An antibody Fv against a bacterial plasmid protein

The starting design is an antibody Fv whose two chains both rest on the strands and loops of a protein sequence from plasmid pRGI00460 of an uncultured bacterium. Every structure here is computed, and every outcome rests on a prediction of the interface rather than a measured affinity.

The target is: MDVVIRDAKTIEEFKNRRADMEQRATHYYETHRAACEDWRDGEPSRALYSWDGSFIVEYTSGRWWHYRDTSSGVEWY

The starting design is: VH: EVQLQQSGPELVKPGASVKVSCKASGYSFTSSLFYWVKQSHGKSLEWIGYIIAEFGSTSYNQKFKGKATLTVDKSSSTAFMHLNSLTSEDSAVYYCARRITQTPEPLIYWGQGTSVTVSS VL: DIVLTQSPASLAVSLGQRATISCKASQSLLSKDNNLLNWYQQKPGQPPKLLIYAASKLQSAIPARFSGSGSGTDFTLNIHPVQEEDAATYYCQQLRQPPRTFGGGTKLEIK

Co-folded model of the target and the binder:
């Protein structure tokens, strides 16, 4: 899984931010997949933070989903 | 071809309700967020809220809770905004904006606006 | 709510010169690696049109004479060289947190 990170100043900062983003992508993937009767998007292939403040996970299907935490759970679109 | 067509102007009396429609074509309807924006004459833009077309879930500016209700009808590919208990302060042009969610970059289409005039 | 203050409220710029429009936020719009600010152009009788997203990224099909800069709380839209079709009102919008508020607008006129 590839992640997009900008403005990391050290190798350690980059590594920590990559691990955090991979964990977040995995969490959103598992949550979204668990809510689906027939998951068709495969596995996370790329992740980045979006221009609208959401977290994007691209899947092996080529599908992109935006994810956001809300008071009632994970919202995706 | 993507089109986003709003319903026509409304002239209504105080206390009435109005339902503004926003009909979409192109792309899958459910791959959309619909934003609603108010613009009073000669004034800036006010964010009302959005609805996620696939799920019908909404987020509102607290200022518009109780005033505006956002819904979608998948069978007609139409988003709606219902405004209740209208007063002269509700007179404005209302825009819908359709954000296509299939890409990480912004892809946003705007309706032409719907004029709502509340007159005694 | 995050308040966006635009300045000037209006300006008149000669054809071919530079127009500079400021947007100042009451709190930082930086979230992770993105400044969550959009710029829109609105001509009379038309809906807003997205010009710039994430503070500095040019929207597709928008001419390169439009540029955005800034970070945190201070942002700028530049138009150079100004053309007659650029006469419009310009709005910034923050996406950092709901409600996703707009600035008060800046009206650009061509001398």
């Amino acid at each position: 899984m590839d992640v997009v990170i900008r403005d990391a100043k050290t190798i350690e900062e980059f590594k920590n931010r990559r691990a955090d983003m991979e964990q977040r992508a995995t969490h959103y993937y598992e949550t979204h997949r668990a809510a689906c009767e027939d998951w068709r998007d495969g596995e996370p292939s790329r992740a980045l933070y979006s221009w609208d403040g959401s977290f994007i996970v691209e899947y092996t299907s080529g599908r992109w989903w935006h994810y956001r935490d809300t008071s009632s759970g994970v919202e995706w679109y | 071809e993507v089109q986003l067509q709003q319903s026509g102007p409304e002239l209504v009396k105080p206390g009435a309700s109005v339902k503004v429609s926003c009909k979409a074509s192109g792309y899958s309807f459910t791959s959309s967020l619909f934003y609603w924006v108010k613009q009073s004459h000669g004034k800036s833009l006010e964010w009302i809220g959005y609805i996620i077309a696939e799920f019908g879930s909404t987020s509102y500016n607290q200022k518009f809770k109780g005033k505006a209700t956002l819904t979608v009808d998948k069978s007609s590919s139409t988003a709606f905004m219902h405004l209740n208990s209208l007063t002269s302060e509700d007179s404005a042009v209302y825009y819908c904006a359709r954000r296509i969610t299939q890409t990480p970059e912004p892809l946003i289409y705007w309706g032409q606006g719907t004029s709502v005039t509340v007159s005694s | 709510d995050i308040v966006l203050t635009q300045s000037p409220a209006s300006l008149a710029v000669s054809l071919g010169q530079r127009a500079t429009i400021s947007c100042k936020a009451s709190q930082s719009l930086l979230s992770k690696d993105n400044n969550l600010l959009n710029w829109y152009q609105q001509k009379p009788g038309q809906p807003p049109k997205l010009l710039i997203y994430a503070a500095s990224k040019l929207q597709s099909a928008i001419p390169a004479r439009f540029s955005g800069s800034g970070s945190g709380t201070d942002f700028t839209l530049n138009i150079h060289p100004v053309q007659e079709e650029d006469a419009a009102t310009y709005y910034c919008q923050q996406l950092r947190q709901p409600p996703r508020t707009f600035g008060g607008g800046t009206k650009l006129e061509i001398k």

Numbering runs sequentially along each chain, and residues not marked heavy or light belong to the target. Heavy CDR-H1 and CDR-H2 cover Glu75, Trp76 and Tyr77. Heavy CDR-H3 and the light chain surround Trp51 and Asp52, while light CDR-L1 reaches Arg6, Arg17 and Tyr49. Each design is compared with the reference, the best so far.

What happens if we change heavy phenylalanine 55 to tyrosine, heavy proline 104 to threonine and light aspartate 33 to glutamate? Predicted binding is sharply reduced. Heavy Tyr55 adds a hydrogen bond to Trp76, but heavy Thr104 gives up the proline's backbone bond to Trp51 and its packing on Trp64. Light Glu33 keeps the Arg17 salt bridge yet loses Arg6. Even similar side chains can shift contacts.

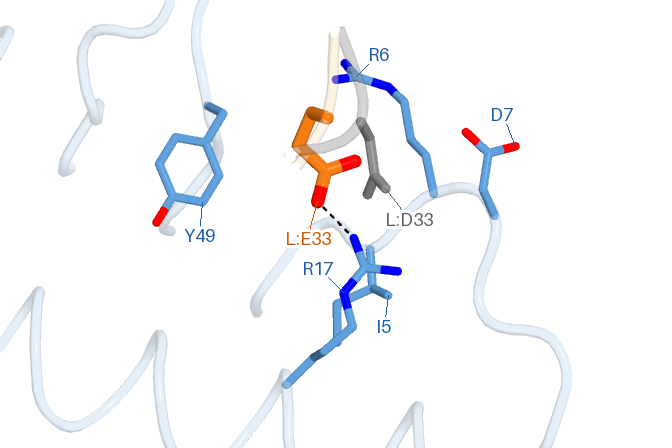
Light aspartate 33 to glutamate near Arg6, Arg17 and Tyr49, with the old side chain gray, the new one orange and target residues blue. Here and below, any dashes link polar atoms that lie close in one sampled model; only those that persist from model to model count as bonds in the text.

How about heavy tyrosine 50 to threonine, heavy isoleucine 52 to arginine and light asparagine 38 to aspartate? The calculation strongly disfavors them and finds no reliable placement. In the reference, heavy Tyr50 hydrogen-bonds to Glu75, heavy Ile52 lies against Glu75 and Tyr77, and light Asn38 grazes Trp51. Threonine may be too short to reach Glu75, but the cause is unresolved.

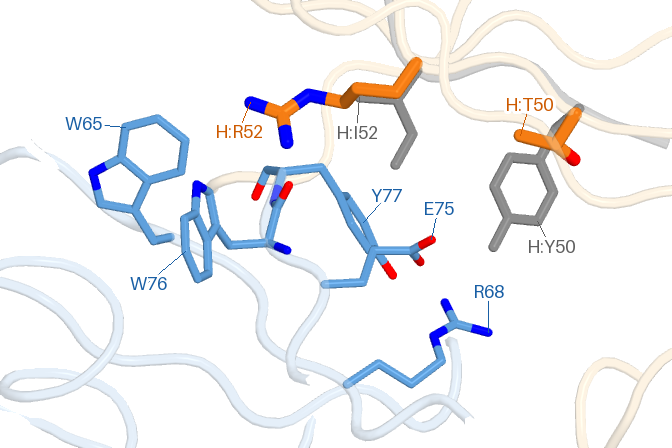
Heavy tyrosine 50 to threonine and isoleucine 52 to arginine, overlaid on the reference pose near Glu75 and Tyr77.

Suppose we take heavy tyrosine 50 to phenylalanine, heavy glutamine 102 to tyrosine and light asparagine 34 to histidine? This is predicted to be very damaging, and the binding position becomes uncertain. Phenylalanine lacks the hydroxyl that bonded to Glu75, and histidine may not reproduce light Asn34's bonds to the backbone of Tyr49 and Ser50. Heavy Gln102 had only brushed the target.

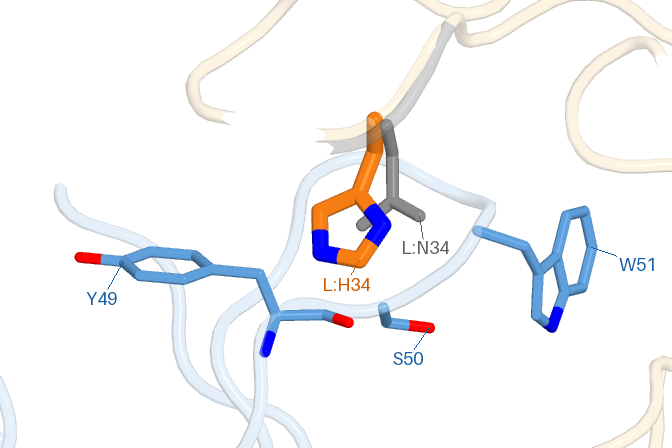
Light asparagine 34 to histidine, overlaid on the reference pose beside Tyr49 and Ser50.

What of heavy arginine 99 to glycine, heavy proline 106 to tyrosine and light aspartate 33 to leucine? They are computed to be highly unfavorable, leaving no trustworthy pose. Glycine and leucine cannot form the former salt bridges to Asp52 and Arg17, and a tyrosine might crowd Trp51 where the compact proline sat.

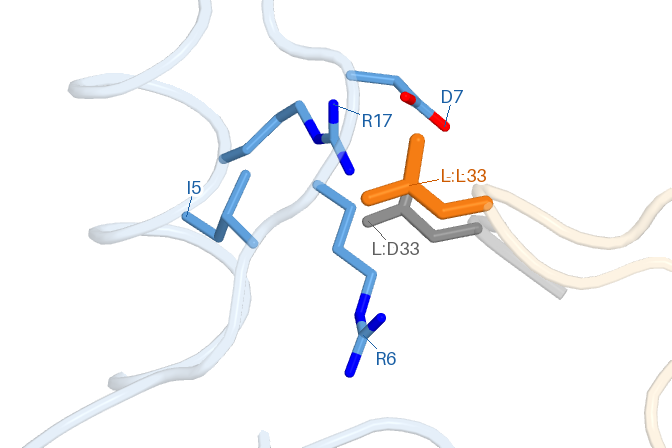
Light aspartate 33 to leucine, overlaid on the reference pose near Arg6 and Arg17.

Where do heavy tyrosine 50 to arginine and heavy threonine 101 to isoleucine lead? They are predicted to diminish binding greatly. Heavy Arg50 makes a salt bridge with Glu75, while heavy Ile101 stays on Tyr77 and adds contacts with Trp64 and His66. These apparent gains do not explain the result.

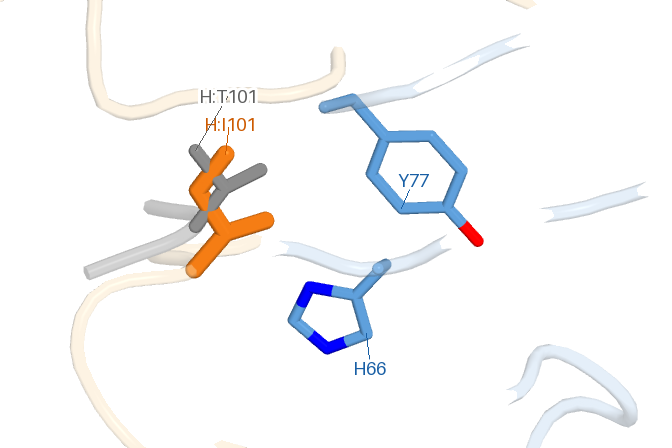
Heavy threonine 101 to isoleucine beside His66 and Tyr77.

And if we change heavy serine 31 to aspartate, heavy arginine 99 to glutamine and light proline 98 to arginine? The calculation favors this design, and it becomes the reference. Heavy Asp31, in CDR-H1, forms a salt bridge with Arg63 where serine had no lasting contact. Heavy Gln99 stays against Trp51 and holds Asp52 by a hydrogen bond instead of a salt bridge. Light Arg98, in CDR-L3, lies against Arg68 despite their like charges. The new charge pair plausibly helps, though no change is tested alone.

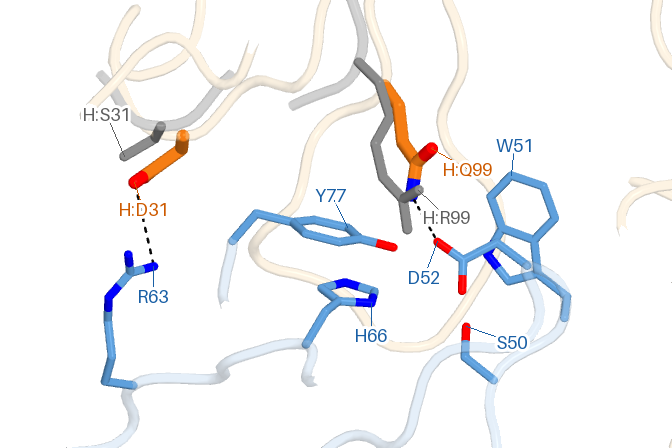
Heavy serine 31 to aspartate and arginine 99 to glutamine, with Trp51, Asp52 and Arg63.

What follows from heavy glutamate 54 to tyrosine and heavy glutamine 102 to asparagine? Predicted binding is improved, and both are carried forward. Heavy Tyr54, in CDR-H2, rests on Trp65, which glutamate hardly reached. The shorter heavy Asn102 stays against Arg63 but trades a hydrogen bond to it for one to the backbone of Trp64. Ring against ring, and an amide against a strand's backbone, both seem suitable pairings.

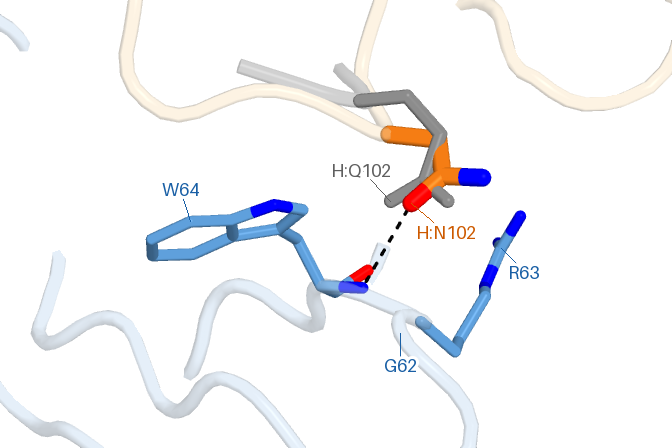
Heavy glutamine 102 to asparagine beside Arg63 and Trp64.

How does a design fare with heavy glutamine 99 to threonine and light arginine 98 to leucine? Predicted binding is much reduced. Heavy Thr99 still touches Trp51 but loses the bond to Asp52, perhaps for lack of reach. Light Arg98, which in this reference also pairs with Glu75, gives way to a leucine with no steady partner. Heavy Asn102 loses its bond to Trp64 too.

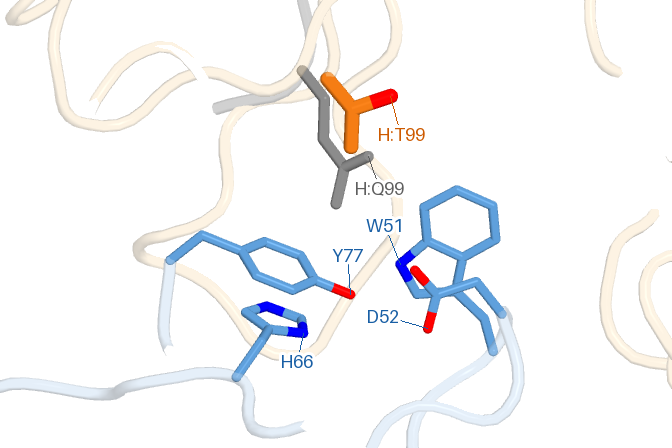
Heavy glutamine 99 to threonine near Trp51 and Asp52.

What about heavy isoleucine 52 to lysine, heavy threonine 101 to isoleucine and light arginine 98 to glutamate? The combination is strongly disfavored by the calculation. Heavy Lys52 pairs with Glu75, light Glu98 pairs with Arg68 instead of Glu75, and heavy Ile101 keeps the threonine's contacts. However, heavy Asn102 lets go of Arg63 and Trp64, and light Arg100 loses its bond to the Asp52 backbone. The new salt bridges may not compensate.

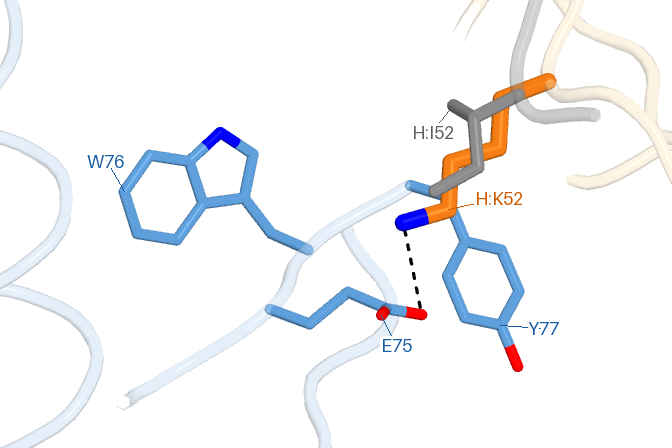
Heavy isoleucine 52 to lysine near Glu75 and Tyr77.

What comes of heavy leucine 33 to alanine with heavy asparagine 102 to tyrosine? The pair is predicted to be severely damaging. Alanine scarcely reaches Tyr77, and tyrosine only skims Arg63 and Trp64, without the bond to the backbone. Heavy Tyr54 also leaves Trp65. Neither replacement appears to fit the space its predecessor filled.

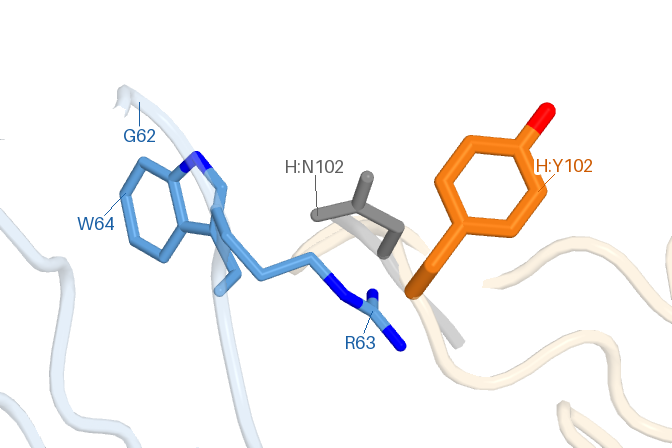
Heavy asparagine 102 to tyrosine near Arg63 and Trp64.

Suppose heavy glutamine 99 goes to arginine, heavy asparagine 102 to glutamine and light arginine 100 to tyrosine? The result is computed to be very unfavorable. Heavy Arg99 regains its Asp52 salt bridge and His66 bond, but heavy Gln102 bonds to Arg63 in place of Trp64. Light Tyr100 bonds to Arg68 and abandons the Asp52 backbone. Heavy Ile108 and light Leu95 lose packing on Trp51 and Asp52 respectively, suggesting a looser fit around that loop.

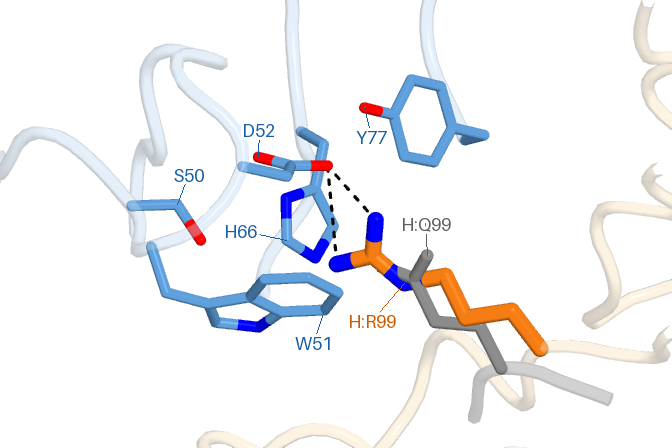
Heavy glutamine 99 to arginine with Trp51, Asp52 and His66.

Now, what of heavy aspartate 31 to asparagine, heavy isoleucine 52 to threonine and light aspartate 33 to glycine? They are predicted to diminish binding. Heavy Thr52 keeps its neighbors, but heavy Asn31 offers Arg63 only a neutral hydrogen bond, and light Gly33 loses both the Arg17 salt bridge and the bond to the Arg6 backbone. Removing two acids that face arginines is a likely cost.

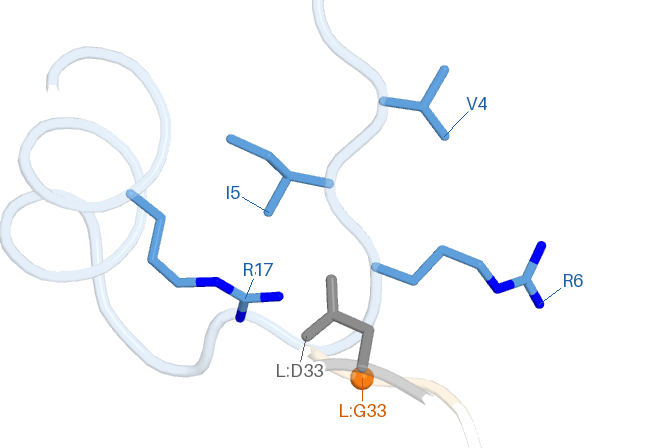
Light aspartate 33 to glycine near Arg6 and Arg17.

What happens with heavy proline 106 to glycine, light lysine 57 to methionine and light arginine 100 to lysine? Predicted binding falls steeply. Methionine removes a like charge near Arg6, but glycine gives up most of the contact with Trp51. Light Lys100 remains near Arg68 without arginine's bond to the Asp52 backbone. The losses probably outweigh any eased repulsion.

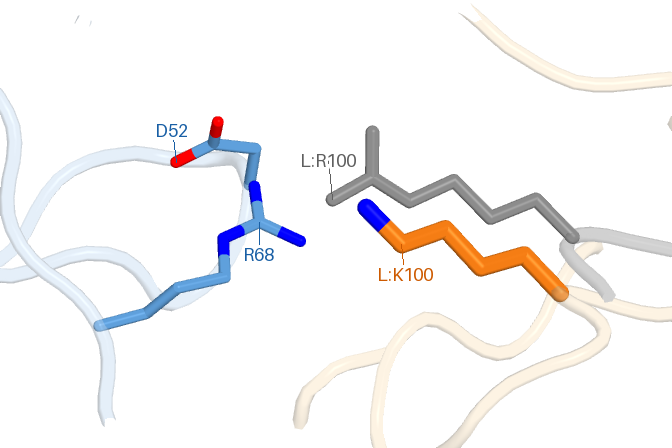
Light arginine 100 to lysine near Asp52 and Arg68.

How about heavy tyrosine 54 to asparagine, heavy isoleucine 108 to glycine and light tyrosine 53 to arginine? The calculation disfavors them by a wide margin. Heavy Asn54 leaves Trp65 and heavy Gly108 leaves Trp51. Light Arg53, in the framework, still touches Trp51, though without an aromatic ring. Both tryptophans seem to need nonpolar cover.

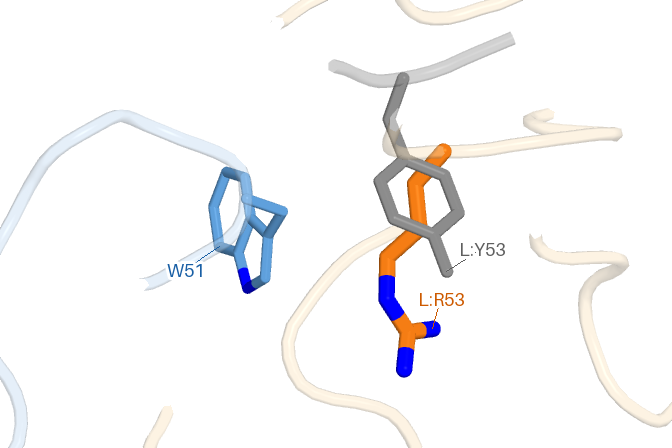
Light tyrosine 53 to arginine beside Trp51.

And heavy leucine 33 to valine with light asparagine 38 to proline? This is predicted to be highly damaging, with no dependable placement. Valine, like alanine, may be too short for Tyr77. Light Asn38 hardly touched Trp51, so proline might act by distorting the antibody's own backbone.

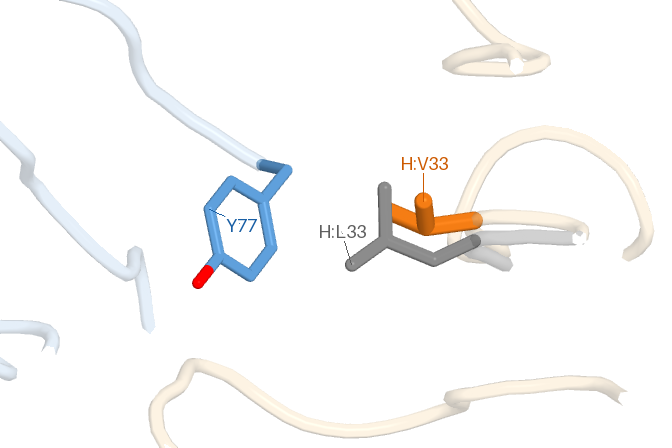
Heavy leucine 33 to valine, overlaid on the reference pose beside Tyr77.

Where do heavy asparagine 102 to glutamine and light arginine 98 to aspartate take us? Predicted binding is reduced. Heavy Gln102 bonds to Arg63 and the backbones of Gly62 and Trp64, while light Asp98 pairs with Arg68 instead of Glu75. Losing Glu75 may matter, but the contacts give no clear explanation.

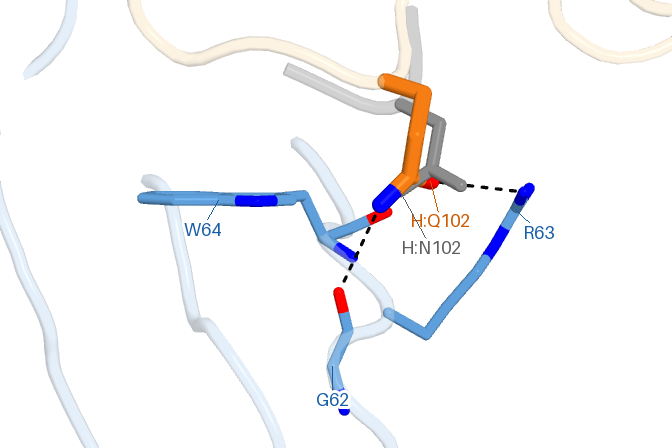
Heavy asparagine 102 to glutamine with Gly62, Arg63 and Trp64.

What if we change heavy phenylalanine 55 to leucine, heavy glutamate 105 to aspartate and light leucine 30 to phenylalanine? The set is predicted to be advantageous and becomes the reference. Heavy Leu55 keeps Trp76 and also lies against Glu75, perhaps fitting better than a flat ring. Heavy position 105 only grazes Trp51 either way, and light position 30 makes no stable contact, though either could act indirectly.

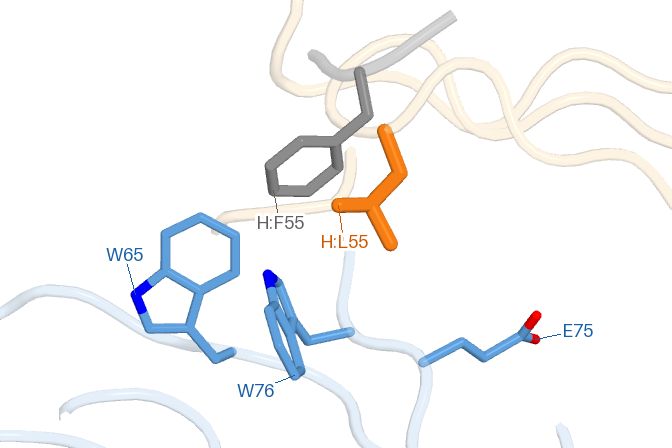
Heavy phenylalanine 55 to leucine near Glu75 and Trp76.

What results from heavy tyrosine 54 to glutamate, heavy asparagine 102 to glycine and light lysine 32 to tyrosine? They are computed to be unfavorable. Light Tyr32 stays on Tyr49 and removes a like charge near Arg24. But heavy Glu54 leaves Trp65 and Trp76, and heavy Gly102 loses the bond to Trp64, which probably costs more.

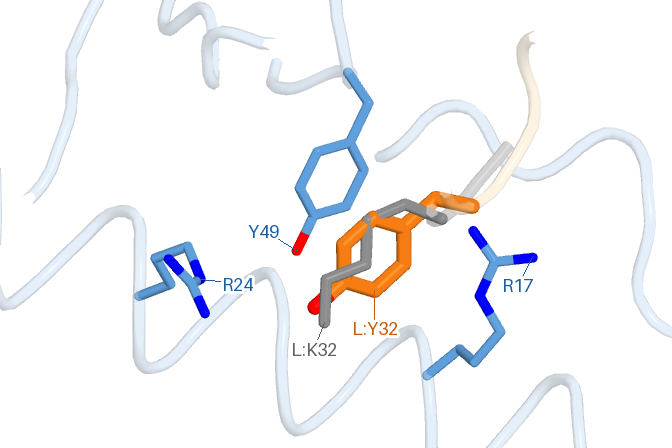
Light lysine 32 to tyrosine with Arg24 and Tyr49.

The best design overall thus carries heavy Asp31, Tyr54, Leu55, Gln99, Asn102 and Asp105, with light Phe30 and Arg98. Its modelled interface is confident, and its predicted binding is far better than at the start.

Its sequence is: VH: EVQLQQSGPELVKPGASVKVSCKASGYSFTDSLFYWVKQSHGKSLEWIGYIIAYLGSTSYNQKFKGKATLTVDKSSSTAFMHLNSLTSEDSAVYYCARQITNTPDPLIYWGQGTSVTVSS VL: DIVLTQSPASLAVSLGQRATISCKASQSLFSKDNNLLNWYQQKPGQPPKLLIYAASKLQSAIPARFSGSGSGTDFTLNIHPVQEEDAATYYCQQLRQRPRTFGGGTKLEIK

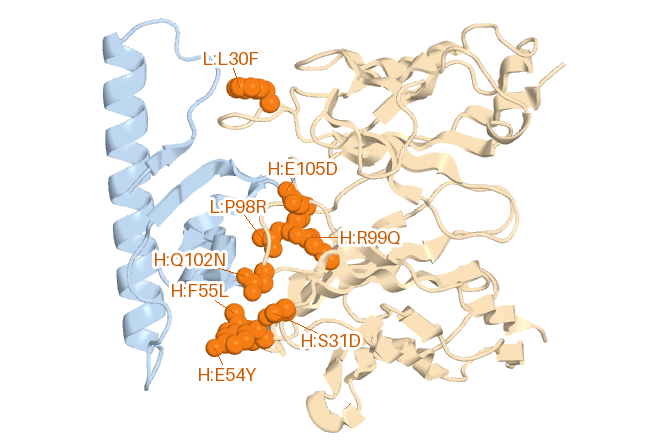
The final complex, with the target pale blue, the binder pale orange and side chains that differ from the start as orange spheres.

What does this target want? The predictions favor nonpolar cover for its aromatic residues: heavy Pro106, heavy Ile108 and light Tyr53 on Trp51, heavy Pro104 on Trp64, heavy Tyr54 and Leu55 over Trp65 and Trp76, and heavy Leu33, Ile52 and Thr101 on Tyr77. They favor aspartates at heavy 31 and light 33, facing Arg63 and Arg17. They also favor neutral hydrogen-bonding groups of suitable reach: heavy Tyr50 for Glu75, heavy Gln99 for Asp52, heavy Asn102 for the Trp64 backbone and light Asn34 for the backbone of Tyr49 and Ser50.

Because changes came in groups, each preference is an inference. The predictions argue against stripping away that cover, against positive charges at heavy 50 or 52 even opposite Glu75, and against replacing light Arg98 or Arg100 merely because Arg68 is near.